Designing a minibinder against the head completion protein

Target, head completion protein: MKKSYKGLYRPTNPKKYVGDVDKIVYRSLLERKFMLYCDRNPDITYWASEELAIRYYNPLDKRYHSYYPDFIVRTVKGDKILIEIKPSRQTKPPKTPKKKTRAFMKESFMYIKNQAKWKAAKRYADDNNAKFKLITEKDLGSY

Starting binder: EEEEDELDEEKKDDLFDLLKKVNKKSQKAFEAFMNGGDSDELEKELNKLLKKLPKFAEKYGFDDVEEFYNF

The predicted pose of the binder on its target:
């Protein structure tokens, strides 16, 4: 709770943002860093935050849910890209611990759910002439 | 409570083994899918493993699988 980073992003290039420029919310510093990247990068012509709902099937509860990828961007080359921002450790399965812990079970369940979300996002992107990318601190740190 | 702990330890062993298999297969299937490769066989195998998860909710005494996945 105390380490939650939530705030409003104010773009310096508001014409690039698709949507209400007064309601651009970030919920992590990594998300804010990506917003800054989109805002300043001349290769990005337009970007939007949390604008698209994608249906995915969660194999754990056997139900369909909605999930919003963090961003949609359009590049000068004409690419349309759906973006999910995640810490790099959450893009990999949890490490098997020496002891059998509840944390490993919870992290495994989260990994299974995230995989279902991201597969659905990839399929949606393929069906709509777009791309799907997971972006981590390792990608943005090189930026 | 002690009876629950003994049974819980055995249930934890089986579930942990299953989750290790699920995590490994899920990673392989996802990487194949994301790279444009053929993931169909890996996904079929993964789905077989995933179908085993709900029975652990019952073995752990959960009435609702949602409780199991969030305990």
């Amino acid at each position: 709770m105390k380490k939650s980073y939530k705030g409003l992003y104010r773009p310096t290039n508001p014409k690039k943002y698709v949507g209400d420029v007064d309601k651009i919310v970030y919920r992590s510093l990594l998300e804010r860093k990506f917003m800054l990247y989109c805002d300043r990068n001349p290769d990005i012509t337009y970007w939007a935050s949390e604008e698209l709902a994608i249906r995915y099937y969660n194999p754990l509860d056997k139900r369909y849910h909605s999930y919003y990828p963090d961003f949609i961007v359009r590049t000068v080359k004409g690419d349309k890209i759906l973006i999910e921002i995640k810490p790099s450790r959450q893009t990999k399965p949890p490490k098997t611990p020496k002891k059998k812990t509840r944390a490993f079970m919870k992290e495994s369940f989260m990994y299974i759910k995230n995989q279902a979300k991201w597969k659905a996002a990839k399929r949606y992107a393929d069906d709509n002439n777009a791309k799907f990318k997971l972006i981590t601190e390792k990608d943005l740190g090189s930026y | 409570e002690e009876e629950e702990d003994e049974l819980d330890e055995e249930k934890k062993d089986d579930l942990f083994d299953l989750l290790k298999k699920v995590n490994k297969k899920s990673q392989k299937a996802f990487e194949a899918f994301m790279n444009g490769g053929d993931s169909d066989e890996l996904e079929k195998e993964l789905n077989k493993l995933l179908k085993k998860l709900p029975k652990f909710a019952e073995k752990y005494g959960f009435d609702d699988v949602e409780e199991f996945y969030n305990f």

None of these binders was made or tested, so every structure and binding effect below is a prediction.

1. K20→I together with Y69→F left predicted binding essentially unchanged. Binder I20 lay against target T96 and F104, as the lysine had. Without its hydroxyl, binder residue 69 lost its hydrogen bond to the target L60 backbone and settled against M105, K106 and F109. That bond appeared dispensable in this pairing, and the starting sequence remained the working design.

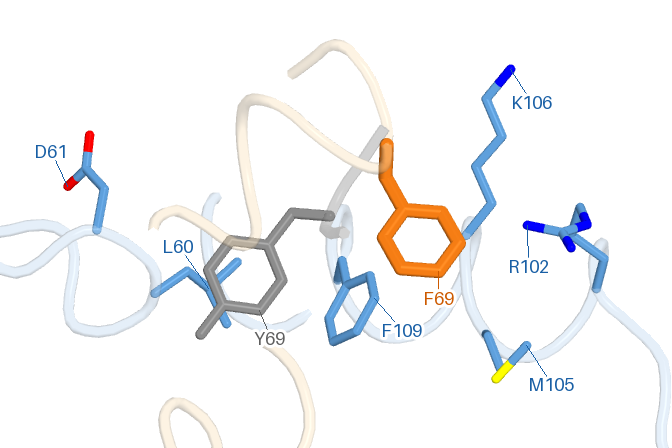
Y69→F near target L60, M105, K106 and F109, with the old side chain in gray, the new one in orange and target residues in blue. In every panel, a dashed line is a polar contact in that particular model; the text goes by what most predictions agree on, which may be fewer bonds.

2. K20→H had no clear effect on predicted affinity. In the binder's second helix, the lysine had rested against target T96 and F104, whereas histidine made a hydrogen bond to T96. The exchange seemed roughly even, and it was not kept.

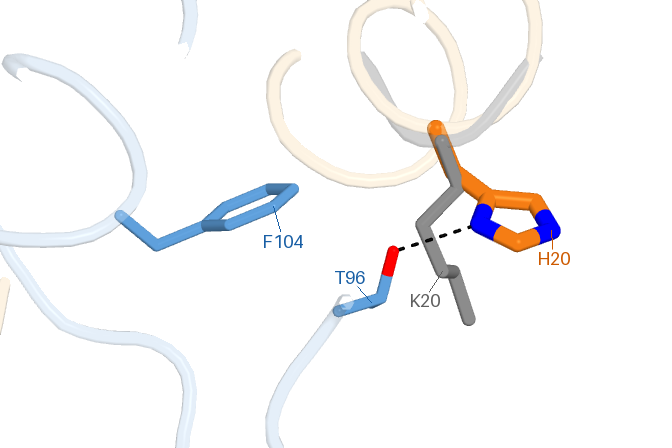
K20→H with target T96 and F104.

3. With Y69→F and F71→I, predicted binding was about the same. Binder F69 gave up target L60 but held on to F109, which binder V65 also reached. The terminal residue, 71, went from grazing target K106 to grazing K113, so neither side chain looked like an anchor.

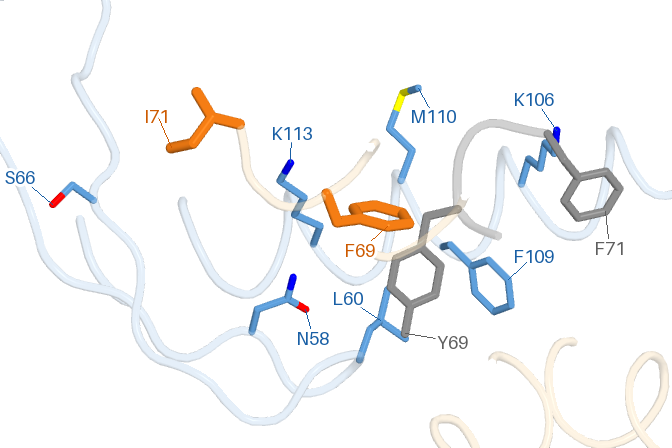
Y69→F and F71→I near target L60, K106, F109 and K113, with the old binder overlaid on the new pose.

4. D13→S made little difference to predicted affinity. Serine could not keep the aspartate's salt bridge to target K100 and only brushed that lysine. New contacts from binder K12 to target K100 and binder D5 to target R102 may have compensated.

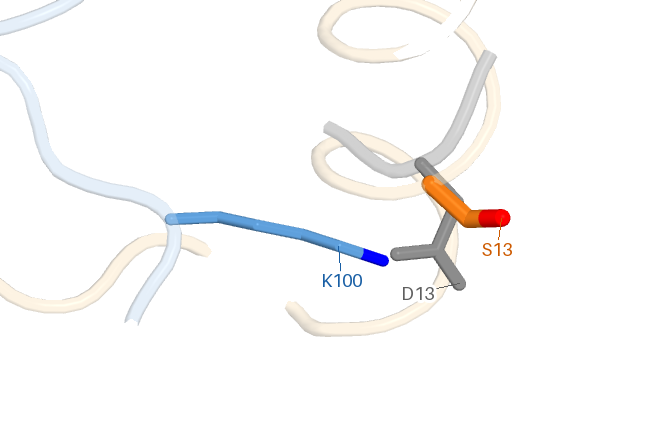
D13→S beside target K100.

5. L15→F with L53→P was predicted to impair binding. Binder F15 kept the leucine's contact with target M105 and added F109. Loop residue 53, previously at the fringe of target L60, F109 and I112, now met K62, while binder N23 lost target P93 and binder L50 lost I112. Proline restricts the backbone and may have disturbed the loop, but neither replacement was tried alone.

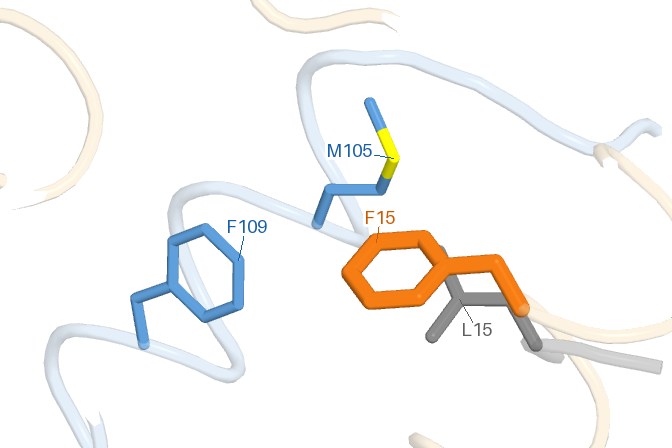
L15→F with target M105 and F109.

6. Combining L15→F with F16→M left predicted binding unchanged. Binder F15 stayed on target M105. Binder M16 retained target K100 and F104, trading T101 and M105 for P97. Both positions remained large and nonpolar, which probably suited this surface. Since F15 was tolerated here, the proline became the likelier culprit in variant 5.

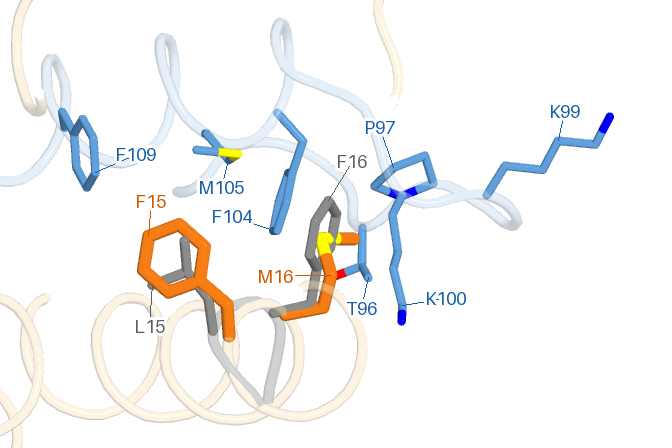
F16→M and L15→F near target P97, K100, F104, M105 and F109.

7. The predicted effect of F71→M was neutral. The phenylalanine had only skimmed target K106, and methionine found no lasting partner. Binder Y69 also stopped leaning on target L60 and F109, suggesting that this end of the binder contributed little.

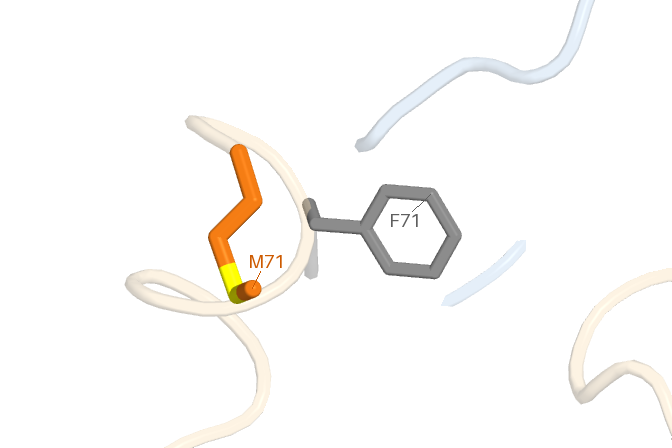
F71→M with the old binder overlaid on the new pose and no target residue near enough to draw.

8. Predicted affinity decreased with F16→L and L53→A. Binder F16 had spanned target K100, T101, F104 and M105, but leucine reached only F104, and binder A53 merely grazed target L60. The binder moved, gaining a salt bridge from its E66 to target K113 but losing contacts with P93 and K100. The shorter side chains plausibly covered too little surface, though the blame could not be divided between them.

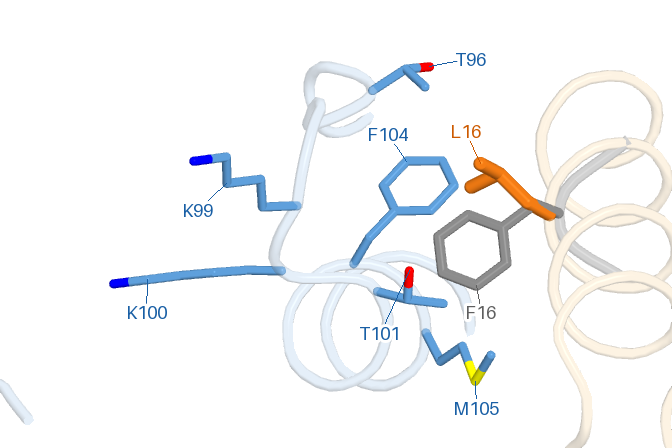
F16→L with target K100, T101, F104 and M105.

9. S26→Q neither raised nor lowered predicted affinity appreciably. The binder's serine had hydrogen-bonded to target Q115, whereas the longer glutamine lay against Q115 and I112. Added surface contact apparently balanced the lost hydrogen bonding.

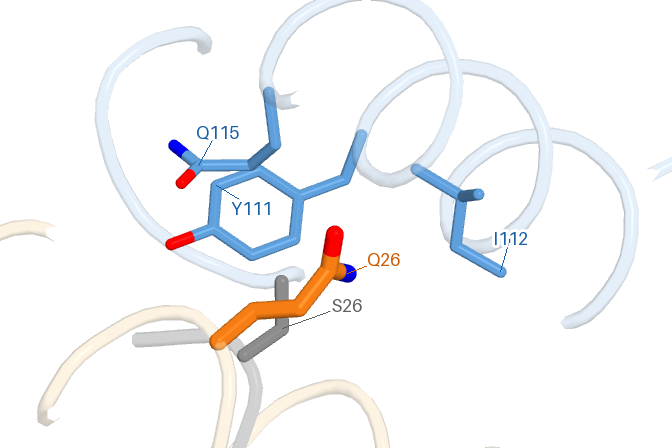
S26→Q with target Y111, I112 and Q115.

10. Predicted binding was unchanged by E66→L plus F71→L. The binder's glutamate had sat near target D61, so removing it eliminated a pairing of like charges. However, the binder repositioned and neither leucine held a contact with the target. The starting sequence was still the working design.

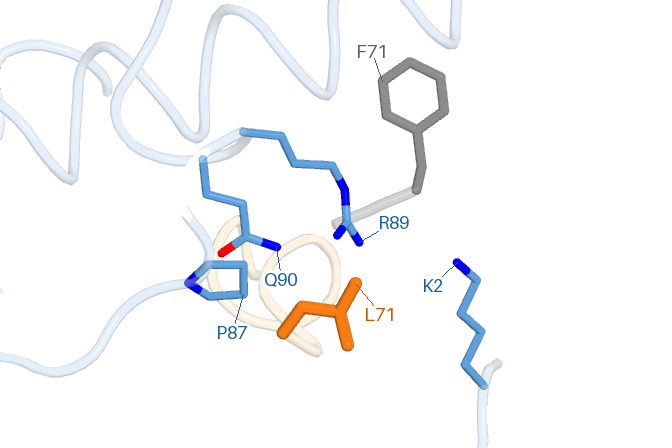
F71→L near target K2, P87, R89 and Q90, with the old binder overlaid on the new pose.

11. F16→Y gave about the same predicted affinity. Tyrosine kept target K100 and F104, exchanged T101 and M105 for T96 and P97, and hydrogen-bonded to the P97 backbone. Binder D13 lost some contact with target K100. The site accepted a hydroxyl without evidently rewarding it.

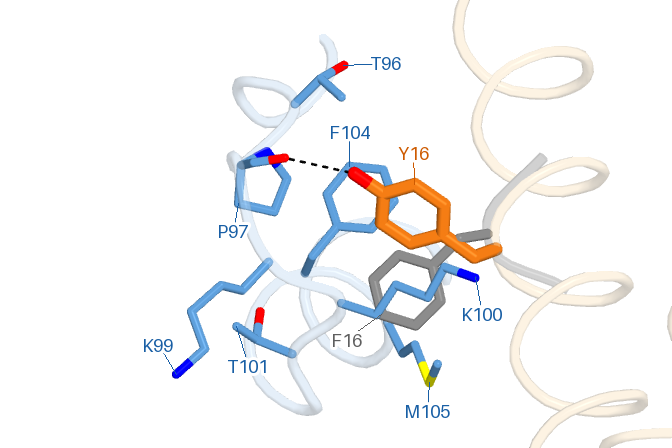
F16→Y with target T96, P97, K100 and F104.

12. F33→M was predicted to improve binding. Near the end of the binder's second helix, the phenylalanine had rested on target K119, K122 and R123, and methionine kept the lysine contacts. Binder S26 gained a hydrogen bond to target K119, and binder N23 reached Y111. A flexible side chain may have fitted the lysines' nonpolar stems better than a rigid ring, letting the helix settle. This variant became the working design.

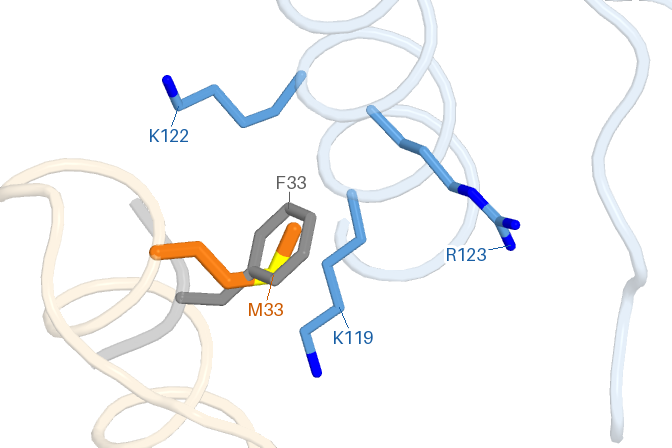
F33→M with target K119, K122 and R123.

13. With E3→F and N23→M added, predicted affinity increased. Binder E3, in the first helix, had been unengaged, while F3 reached target M105. Binder N23 had touched target P93 and Y111 and hydrogen-bonded to S108. Methionine gave up that bond but nestled among P93, P94, F104, S108, Y111 and I112, a largely nonpolar patch that likely suited it better. The binder also shifted, bringing its E4 into a salt bridge with target R102 and its Y60 onto target F109. Neither replacement could be credited separately, and both joined M33 in the working design.

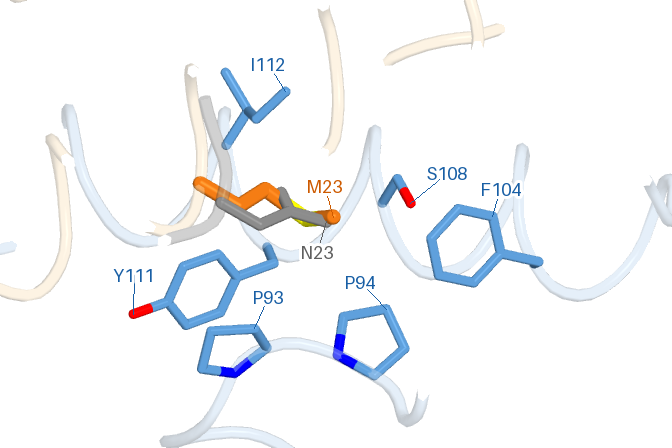
N23→M among target P93, P94, F104, S108, Y111 and I112.

14. E2→D left predicted binding level with the new working design. Binder E2 had no regular partner, and the shorter aspartate just brushed target R102. The salt bridge from binder E4 to R102 disappeared at no evident cost, so it was probably not essential.

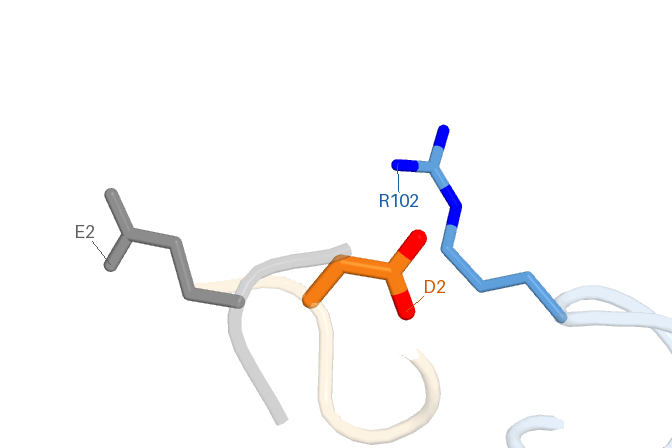
E2→D beside target R102.

15. The predicted effect of E2→D with L15→H was negative. Binder D2 stayed clear of the target, and H15 lost the leucine's contact with target M105 as the binder moved. Because E2→D alone had been neutral, histidine was the likely cause. Its polar ring presumably suited the methionine less well than leucine or phenylalanine had.

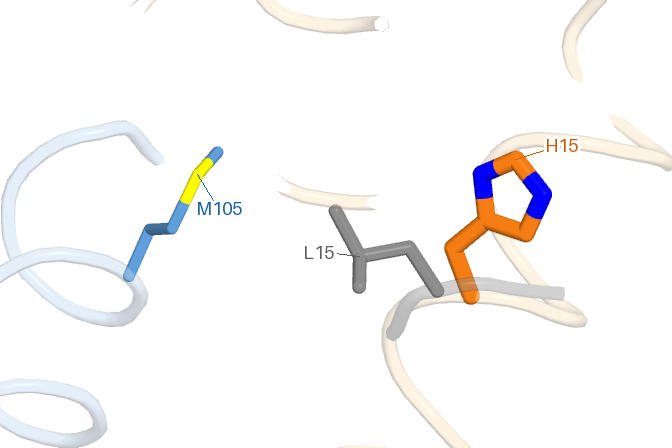
L15→H beside target M105.

16. E66→L reduced predicted binding. In the working design, binder E66 in the fourth helix was free of the target, while leucine engaged target L60 and F109. The binder rearranged, and its Y60 lost F109 and its E4 lost R102. The new contact may have favored a poorer overall fit. The same replacement had been neutral in variant 10, alongside F71→L, so its effect seemed to depend on context.

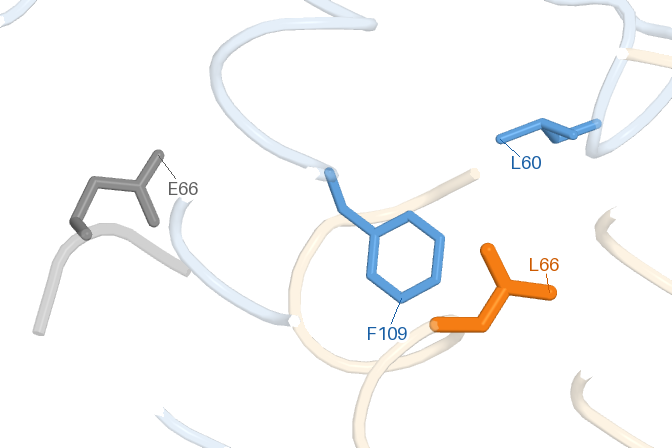
E66→L with target L60 and F109, with the old binder overlaid on the new pose.

17. P54→N brought no real change in predicted affinity. This binder loop proline had no lasting target contact in the working design, whereas asparagine hydrogen-bonded to the target P59 backbone and touched K62. Binder E58 formed a salt bridge with K62, and binder Y69 displaced Y60 on target F109. The rearrangement seemingly broke even and was not carried forward.

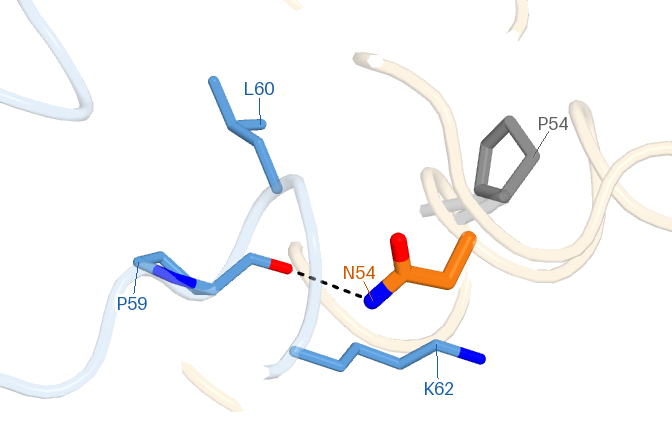
P54→N with target P59, L60 and K62.

18. Predicted affinity decreased with E9→R. Neither side chain at this position in the binder's second helix held a target contact. The binder shifted, and its E4 and Y60 lost their partners, but each loss had been tolerated before, so the contacts did not explain the result. Reversing a charge near the target's basic stretch around K100 may have been unfavorable.

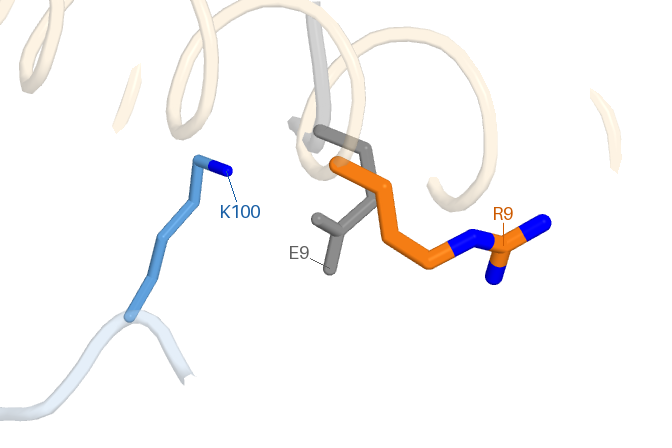
E9→R with target K100.

19. V22→A was predicted to impair binding. The binder's valine had rested on target I112, which alanine was too short to reach. The binder moved, its L50 took up I112 and its E43 formed a salt bridge with target R123. These gains apparently did not make up for the missing nonpolar contact in the middle of the helix.

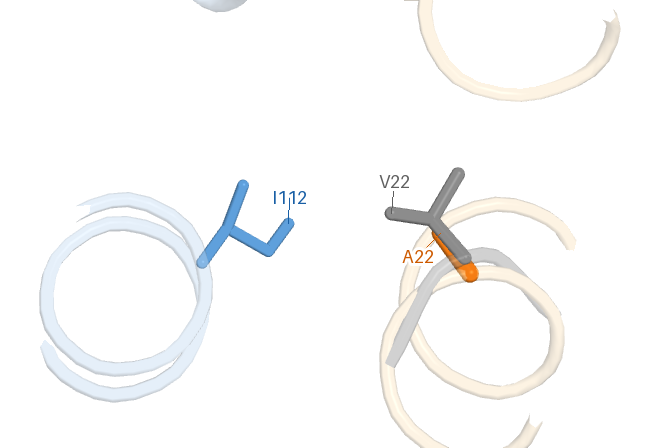
V22→A beside target I112.

The best design overall was variant 13, carrying E3→F, N23→M and F33→M. Its predicted binding was greatly improved over the start, and its interface was modelled with confidence.

Final binder: EEFEDELDEEKKDDLFDLLKKVMKKSQKAFEAMMNGGDSDELEKELNKLLKKLPKFAEKYGFDDVEEFYNF

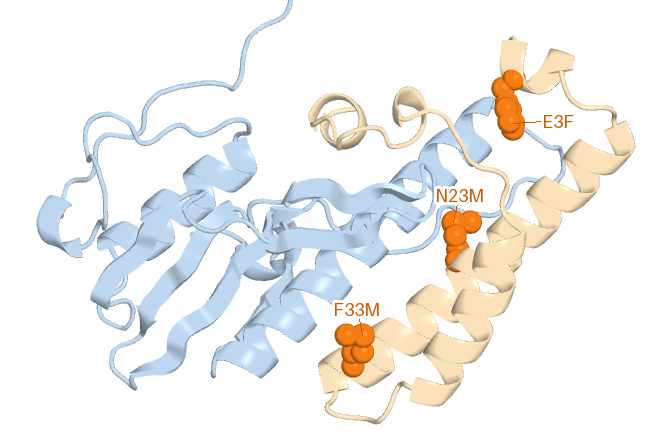
The final complex, with the target in pale blue, the binder in pale orange and the side chains that differ from the start as orange spheres.

The predictions favored a binder that laid its long second helix along the target with a mostly nonpolar face. At one end, binder F3, L15 and L19 gathered around target M105, while F16 covered P97, K100 and F104. Position 15 accepted leucine or phenylalanine, and position 16 accepted an aromatic residue or methionine. In the middle, binder V22 met target I112, and M23 filled the patch around P93, F104 and Y111. At the far end, binder F30, M33 and M34 covered target W118, K119, K122 and F132, with methionine preferred to phenylalanine at 33.

Polar contacts accompanied this face, including binder S26 with target Q115 and K119, and acidic binder residues paired with K100, R102, K113 and K119. Several could be lost without a predicted penalty, and changes at 20, 69 and 71 mattered little. The predictions argued against histidine at 15, alanine at 22, arginine at 9 and, in the final background, leucine at 66. Less certainly, because they were only tried in pairs, they also disfavored leucine at 16 and proline or alanine at 53.